Interface variants of a minibinder against malonate decarboxylase acyl carrier protein

Target, malonate decarboxylase acyl carrier protein: METLTFEFPAGAPARGRALAGCVGSGDLEVLLEPAAGGALSIQVVTSVNGSGPRWQQLFARVFAASTAPAASIRIHDFGATPGVVRLRLEQALEEAGHD

Starting binder: ERNAMDIFVAFAKENPNESSETVRQMFGKEYPGEYRMLEDMFSDFIKKNAKHSPDAIFELFLEFLKERYKGKAPMKDITPLADIFFSFIKAYYQ

Backbone model:
């Protein structure tokens, strides 16, 4: 188990909390909570060692063209592939009122 | 007529508090013919893209869904379909 942290510039705070995904092999849990202060902070607890650069690239792709919400995202990863990670993040972002 | 994907997406929307696995089981019971068509489509999608890894096939399917339902349904409505395809891939490659 590794704990990784990431930060990105952000716009307006997320409008609400979101919970996406589930505990299970090949999936992840995403908890998103609104935050003030113009930053998106992401904590990943993952069972896949040495995955930091992959997570960085994935988050850069997800947040590259759009303004990230000011929020705290906590992820518990159980070996999810990039597609599942993206699905769960997009699910959580929509639930949190970010269109 | 509507295709099996559209019928499943509408069915999942009517059951928003159920897990994707539960929705799949309920759909299979209520719409058994459409569920078989959905599984056939999943299998055909995998075979058509068989040169790709299972992870790449899932990402292709997710992009396919997002484009198919662009402007028609939000992520929350198509997520159950993506979930059951992911489970189908896992079973297919075991």
């Amino acid at each position: 188990m590794e704990t990784l942290t990431f930060e990105f510039p952000a716009g307006a705070p997320a409008r609400g909390r979101a919970l996406a995904g589930c505990v299970g092999s090949g999936d992840l849990e995403v908890l998103l909570e609104p935050a003030a202060g113009g930053a998106l902070s992401i904590q990943v607890v993952t069972s896949v060692n040495g995955s930091g650069p992959r997570w960085q690239q994935l988050f850069a792709r997800v947040f590259a063209a759009s303004t990230a919400p000011a929020a705290s995202i906590r992820i518990h990863d159980f070996g999810a592939t990039p597609g599942v990670v993206r699905l769960r993040l997009e699910q959580a972002l929509e639930e949190a009122g970010h269109d | 007529e509507r295709n099996a994907m559209d019928i499943f997406v509408a069915f999942a929307k009517e059951n928003p508090n159920e897990s994707s696995e539960t929705v799949r089981q309920m759909f299979g019971k209520e719409y058994p013919g459409e569920y078989r068509m959905l599984e056939d489509m999943f299998s055909d999608f995998i075979k058509k893209n068989a040169k790709h890894s299972p992870d790449a096939i899932f990402e292709l399917f997710l992009e396919f869904l997002k484009e198919r339902y662009k402007g028609k349904a939000p992520m929350k409505d198509i997520t159950p379909l993506a979930d059951i395809f992911f489970s189908f891939i896992k079973a297919y490659y075991q």

Every structure and binding outcome described here was computed rather than measured.

1. The first candidate carried E59L/M75S. Binder Glu59, in helix 4, lay against target Pro82 and Gly83, while Met75, in helix 5, touched target Glu90 and made a backbone hydrogen bond to Glu94. Due to these swaps, the predicted interaction was undermined. No reliable bound arrangement emerged, and neither swap could be blamed individually.

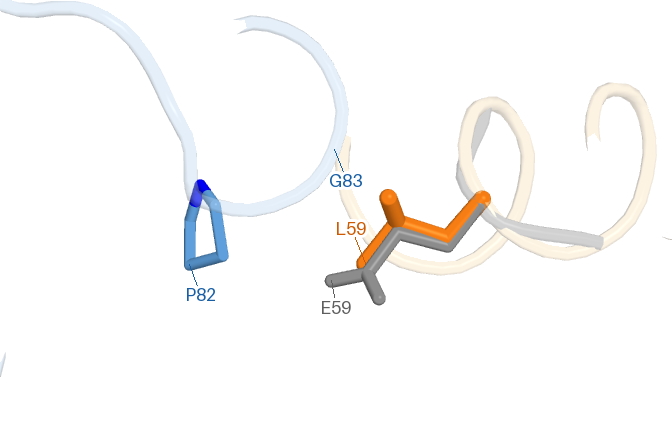
E59L overlaid on the earlier pose, with the old side chain gray, the new one orange, and target Pro82 and Gly83 blue. Throughout, dashed lines are the polar contacts of just the one model drawn; the text follows the consensus of the predictions, so the two can differ.

2. E59Y/M75N replaced the same glutamate and methionine with an aromatic ring and a short amide. Predicted affinity following the pair turned out lower. The binder could not be placed with confidence. Both candidates had removed Met75 and the charge of Glu59, so either loss may have mattered.

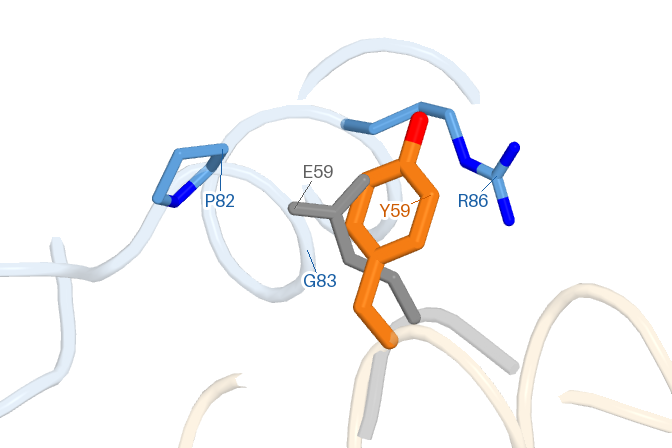
E59Y with target Pro82, Gly83 and Arg86.

3. T79K changed binder Thr79, which rested on target Leu87 and Gln91 from helix 5. With this swap, modelled binding went down. The new contacts were uncertain, but a long, charged side chain probably suited the leucine's neighborhood poorly.

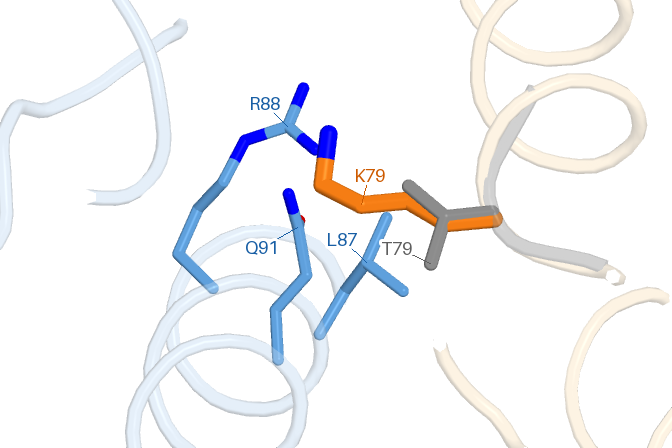
T79K overlaid on the earlier pose, with target Leu87, Arg88 and Gln91.

4. D83Y replaced binder Asp83, the helix 5 salt-bridge partner of target Arg88. Due to D83Y, the computed interaction was weakened, and the starting binder remained the parent sequence. No dependable complex resulted, plausibly because tyrosine could not supply the arginine's counter-charge.

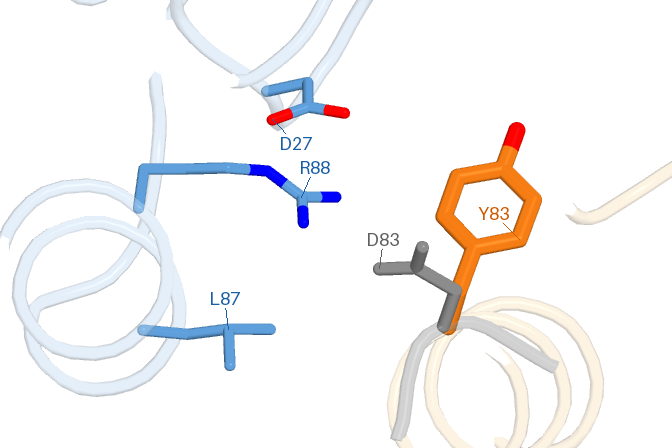
D83Y overlaid on the earlier pose, with target Asp27, Leu87 and Arg88.

5. P74S/I84F altered binder Pro74, a loop residue that grazed target Glu94, and Ile84, a helix 5 residue without lasting target contact. Predicted affinity following these swaps turned out higher, and the candidate became the parent sequence. Ser74 still only grazed Glu94 and Phe84 found no consistent partner, although binder Glu59 gained a salt bridge to target Arg61. Contacts at the swapped positions did not explain the gain.

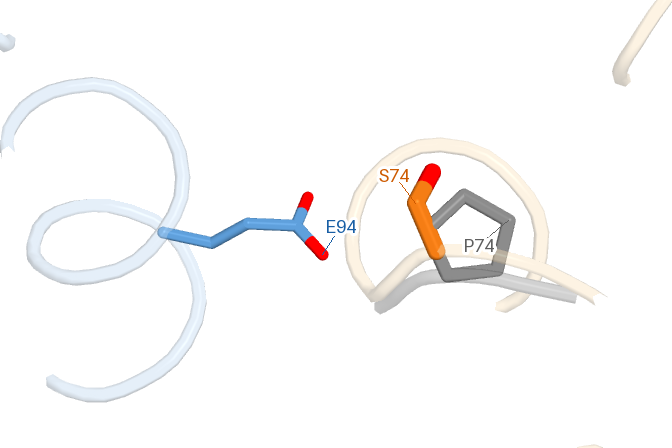
P74S with target Glu94.

6. D83N exchanged the binder aspartate paired with target Arg88 for its neutral amide. Here, predicted binding went down sharply. The binder's placement was unresolved. Because asparagine is nearly the size of aspartate, the lost charge was the likely cause.

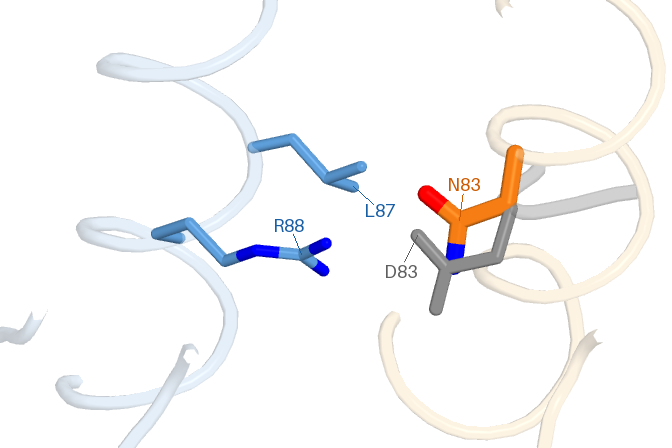
D83N with target Leu87 and Arg88.

7. K66W/D83Q again removed the partner of target Arg88, along with binder Lys66, which formed a salt bridge from helix 4 to target Glu90 while lying near the like-charged Arg86. Due to the pair, the modelled interaction was severely undermined. No trustworthy contacts could be assigned. Losing an ion pair on each helix probably contributed, though the effects were not separated.

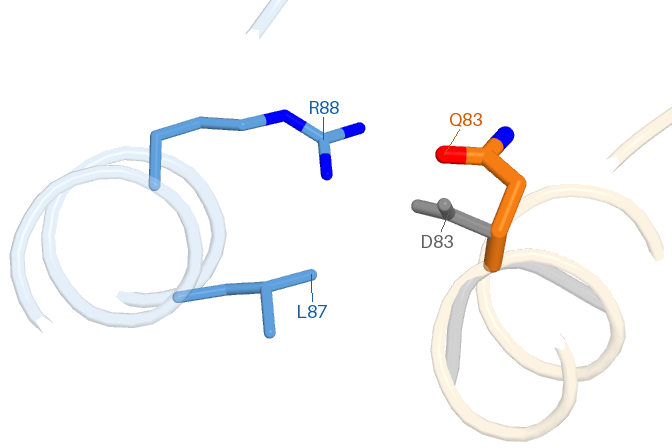
D83Q overlaid on the earlier pose, with target Leu87 and Arg88.

8. K66Y changed only the binder lysine near target Glu90 and Arg86. Computed affinity following K66Y turned out lower. The bound geometry was uncertain, but the result suggested that attraction to Glu90 was worth more than relief from the neighboring positive charge.

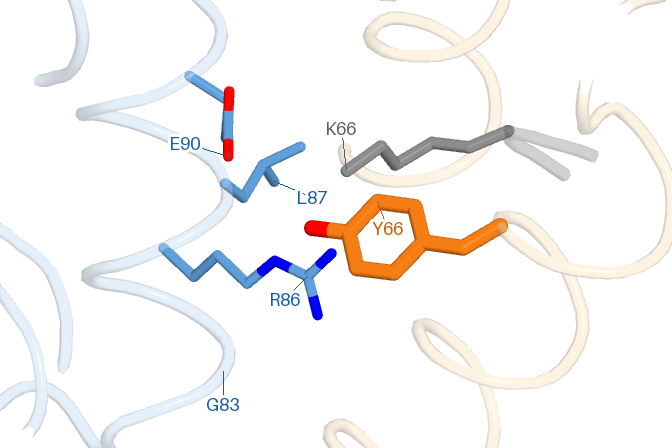
K66Y with target Gly83, Arg86, Leu87 and Glu90.

9. F58I/E59L altered adjacent helix 4 residues. Binder Phe58 covered target Gly83, Val84 and Leu87, while Glu59 touched target Gly83 and formed salt bridges with Arg61 and Arg86. With these swaps, expected binding fell steeply. No clear docking arrangement remained. Leucine could not pair with the arginines, although removal of the ring may also have counted.

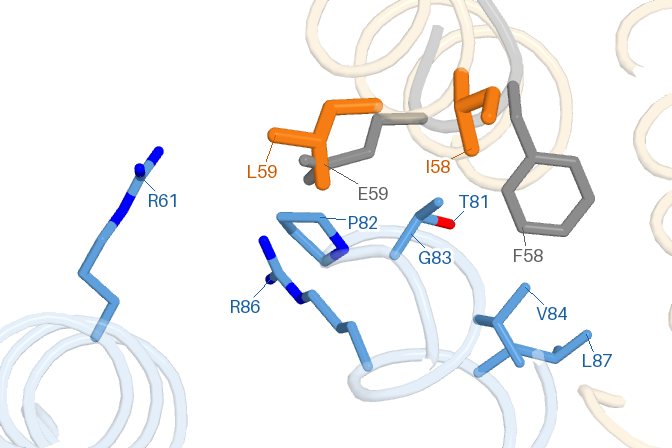
F58I/E59L with target residues including Arg61, Gly83, Val84, Arg86 and Leu87.

10. D55V replaced binder Asp55 in helix 4, which lay against target loop residue Thr81 and hydrogen-bonded to it and to the Gly83 backbone. Due to D55V, the predicted interaction was greatly weakened. The model gave no reliable placement, presumably in part because a valine side chain cannot accept hydrogen bonds.

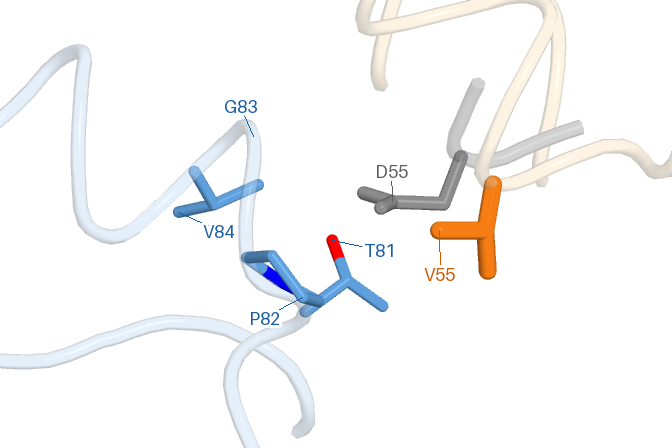
D55V with target Thr81, Pro82, Gly83 and Val84.

11. T79A trimmed binder Thr79, which in this parent sequence contacted target Gln91. Predicted affinity following T79A turned out higher, and the swap was kept. Ala79 still touched Gln91, so no new contact explained the gain. Given the lysine result, a small side chain may have fitted better, and alanine also favors helices more than threonine does.

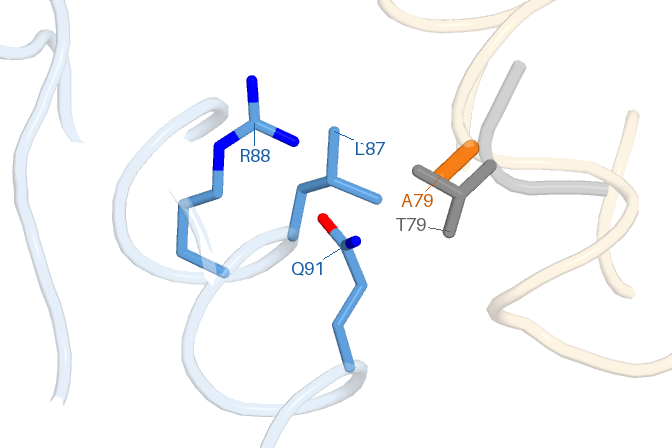
T79A with target Leu87, Arg88 and Gln91.

12. S74P restored proline to the binder loop, where Ser74 brushed target Glu94. With this reversal, modelled binding stayed about level, and the parent sequence kept serine. Pro74 touched Glu94 just as lightly, and binder Met75 gained contact with target Gln91. The indifference of position 74 pointed to I84F as the source of the fifth candidate's gain, perhaps through packing within the binder.

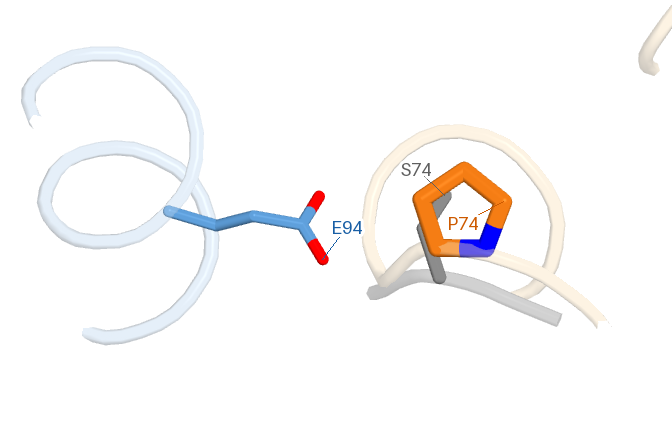
S74P with target Glu94.

13. E63Y replaced binder Glu63, a helix 4 residue salt-bridged to target Arg86. Due to E63Y, the computed interaction was undermined. Tyr63 made no persistent target contact, and binder Glu59 also lost its bridge to Arg86. That arginine appeared to need acidic partners.

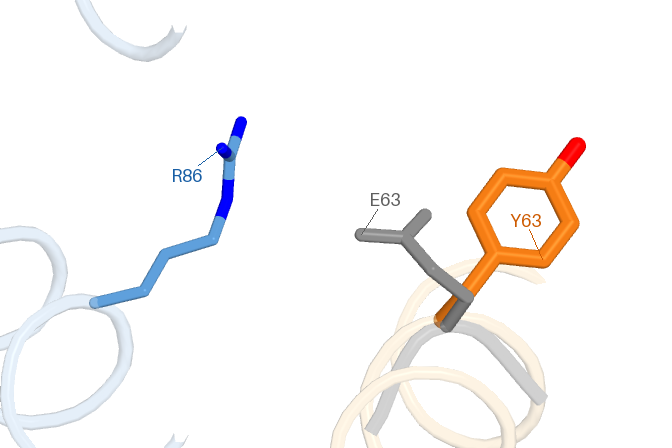
E63Y with target Arg86.

14. F58E put a carboxylate in place of the binder ring that lay over target Gly83 and Val84. Predicted affinity following F58E turned out higher, giving a new parent sequence. Glu58 settled against target Thr81 and hydrogen-bonded to it. Binder Glu59 shifted from target Gly83 to Pro82, Leu62 reached target Arg86, and Ala79 met target Leu87, while Asp55 lost its hydrogen bonds to target Thr81 and Gly83. Glu58 seemed to take over the polar anchoring role, allowing a closer fit elsewhere.

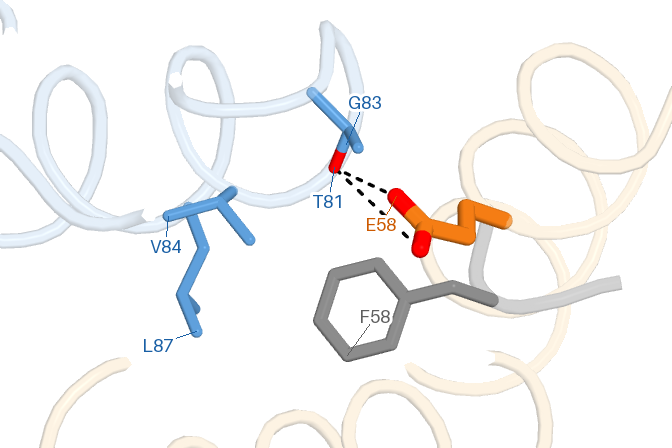
F58E with target Thr81, Gly83, Val84 and Leu87.

15. A79L/A82L enlarged two helix 5 alanines, both of which touched target Leu87, with Ala79 also meeting target Gln91. With this pair, expected binding dropped heavily. No convincing complex was obtained. The added bulk probably held the helix away from Leu87, though either swap could have been responsible.

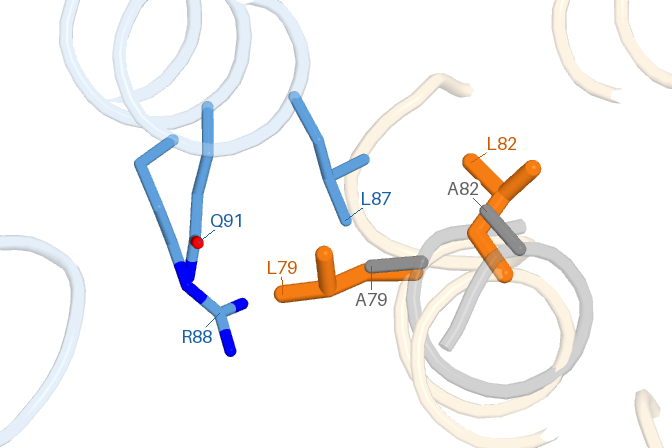
A79L/A82L with target Leu87, Arg88 and Gln91.

16. E58T/K66H changed binder Glu58, hydrogen-bonded to target Thr81, and Lys66, paired with target Glu90. Due to these swaps, the predicted interaction was strongly undermined. Thr58 and His66 merely skimmed target Val84 and Arg86, respectively. Binder Asp55 moved from target Pro82 to Thr81, and binder Glu59 traded its bridges with Arg61 and Arg86 for a hydrogen bond to Thr81. The lost ion pairs were a likely cause, but neither swap was isolated.

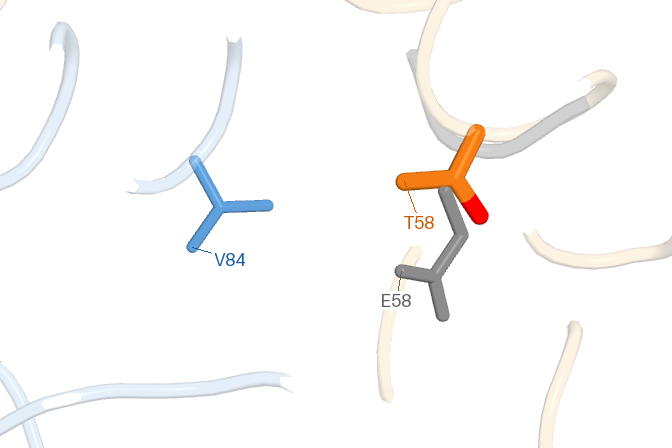
E58T with target Val84, the old binder overlaid on the new pose.

17. E63D shortened binder Glu63, which paired with target Arg86 but also lay near the negatively charged Glu90. Modelled affinity following E63D turned out higher, and the swap entered the parent sequence. Asp63 kept the salt bridge without the close approach to Glu90, suggesting that the shorter acid preserved attraction while easing repulsion.

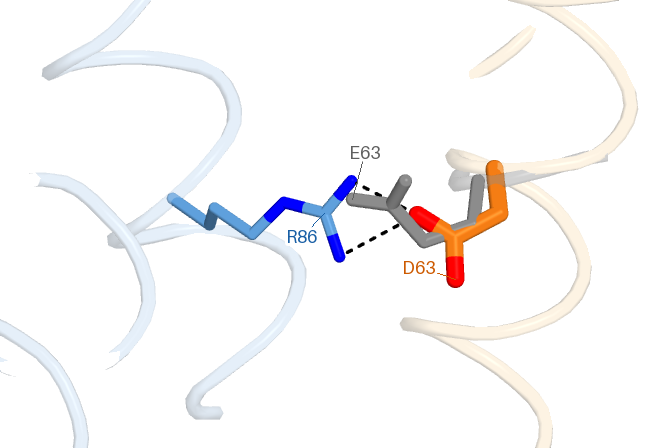
E63D with target Arg86.

18. L62F enlarged binder Leu62, which leaned on target Arg86 and Leu87 from helix 4. With L62F, predicted binding stayed roughly where it was, and leucine was retained. Phe62 kept those contacts and also reached target Glu90, so the site apparently tolerated a larger hydrophobic group without rewarding it.

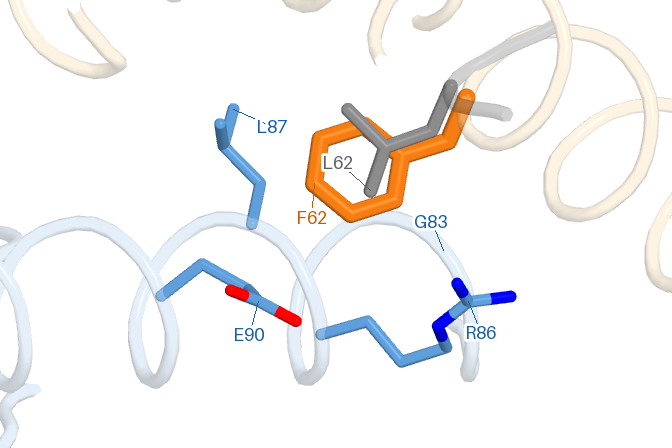
L62F with target Gly83, Arg86, Leu87 and Glu90.

The best design carried F58E/E63D/P74S/T79A/I84F. Its interface was modelled with confidence, and it was predicted to bind far better than the starting binder.

Final binder: ERNAMDIFVAFAKENPNESSETVRQMFGKEYPGEYRMLEDMFSDFIKKNAKHSPDAIEELFLDFLKERYKGKASMKDIAPLADFFFSFIKAYYQ

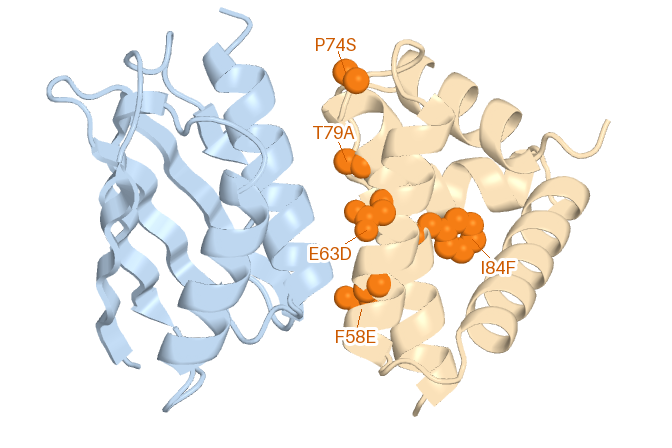
The final complex, with the target pale blue, the binder pale orange, and side chains that differ from the start as orange spheres.

Overall, the predictions favored charged binder residues surrounding a compact nonpolar contact with target Leu87. On helix 4, this meant an acidic face: in the final complex, Asp55 paired with target Arg54, Glu58 hydrogen-bonded to target Thr81, Glu59 bridged target Arg61 and Arg86, and the short Asp63 also engaged Arg86. Binder Lys66 supplied a positive partner for target Glu90, while position 62 accepted leucine or phenylalanine.

On helix 5, the predictions favored a negative charge at position 83 opposite target Arg88 and small alanines at 79 and 82 against target Leu87. Binder Phe86, which was never varied, covered target Gly83, Val84 and Leu87, and binder Met75 and Lys76 made backbone hydrogen bonds to target Glu94. Phenylalanine at binder position 84 appeared to help indirectly. The models argued against neutralizing binder positions 55, 63, 66 or 83 and against lysine at 79. Replacing Glu59 or Met75, or putting leucines at 79 and 82, also looked unfavorable, although that evidence came only from paired swaps.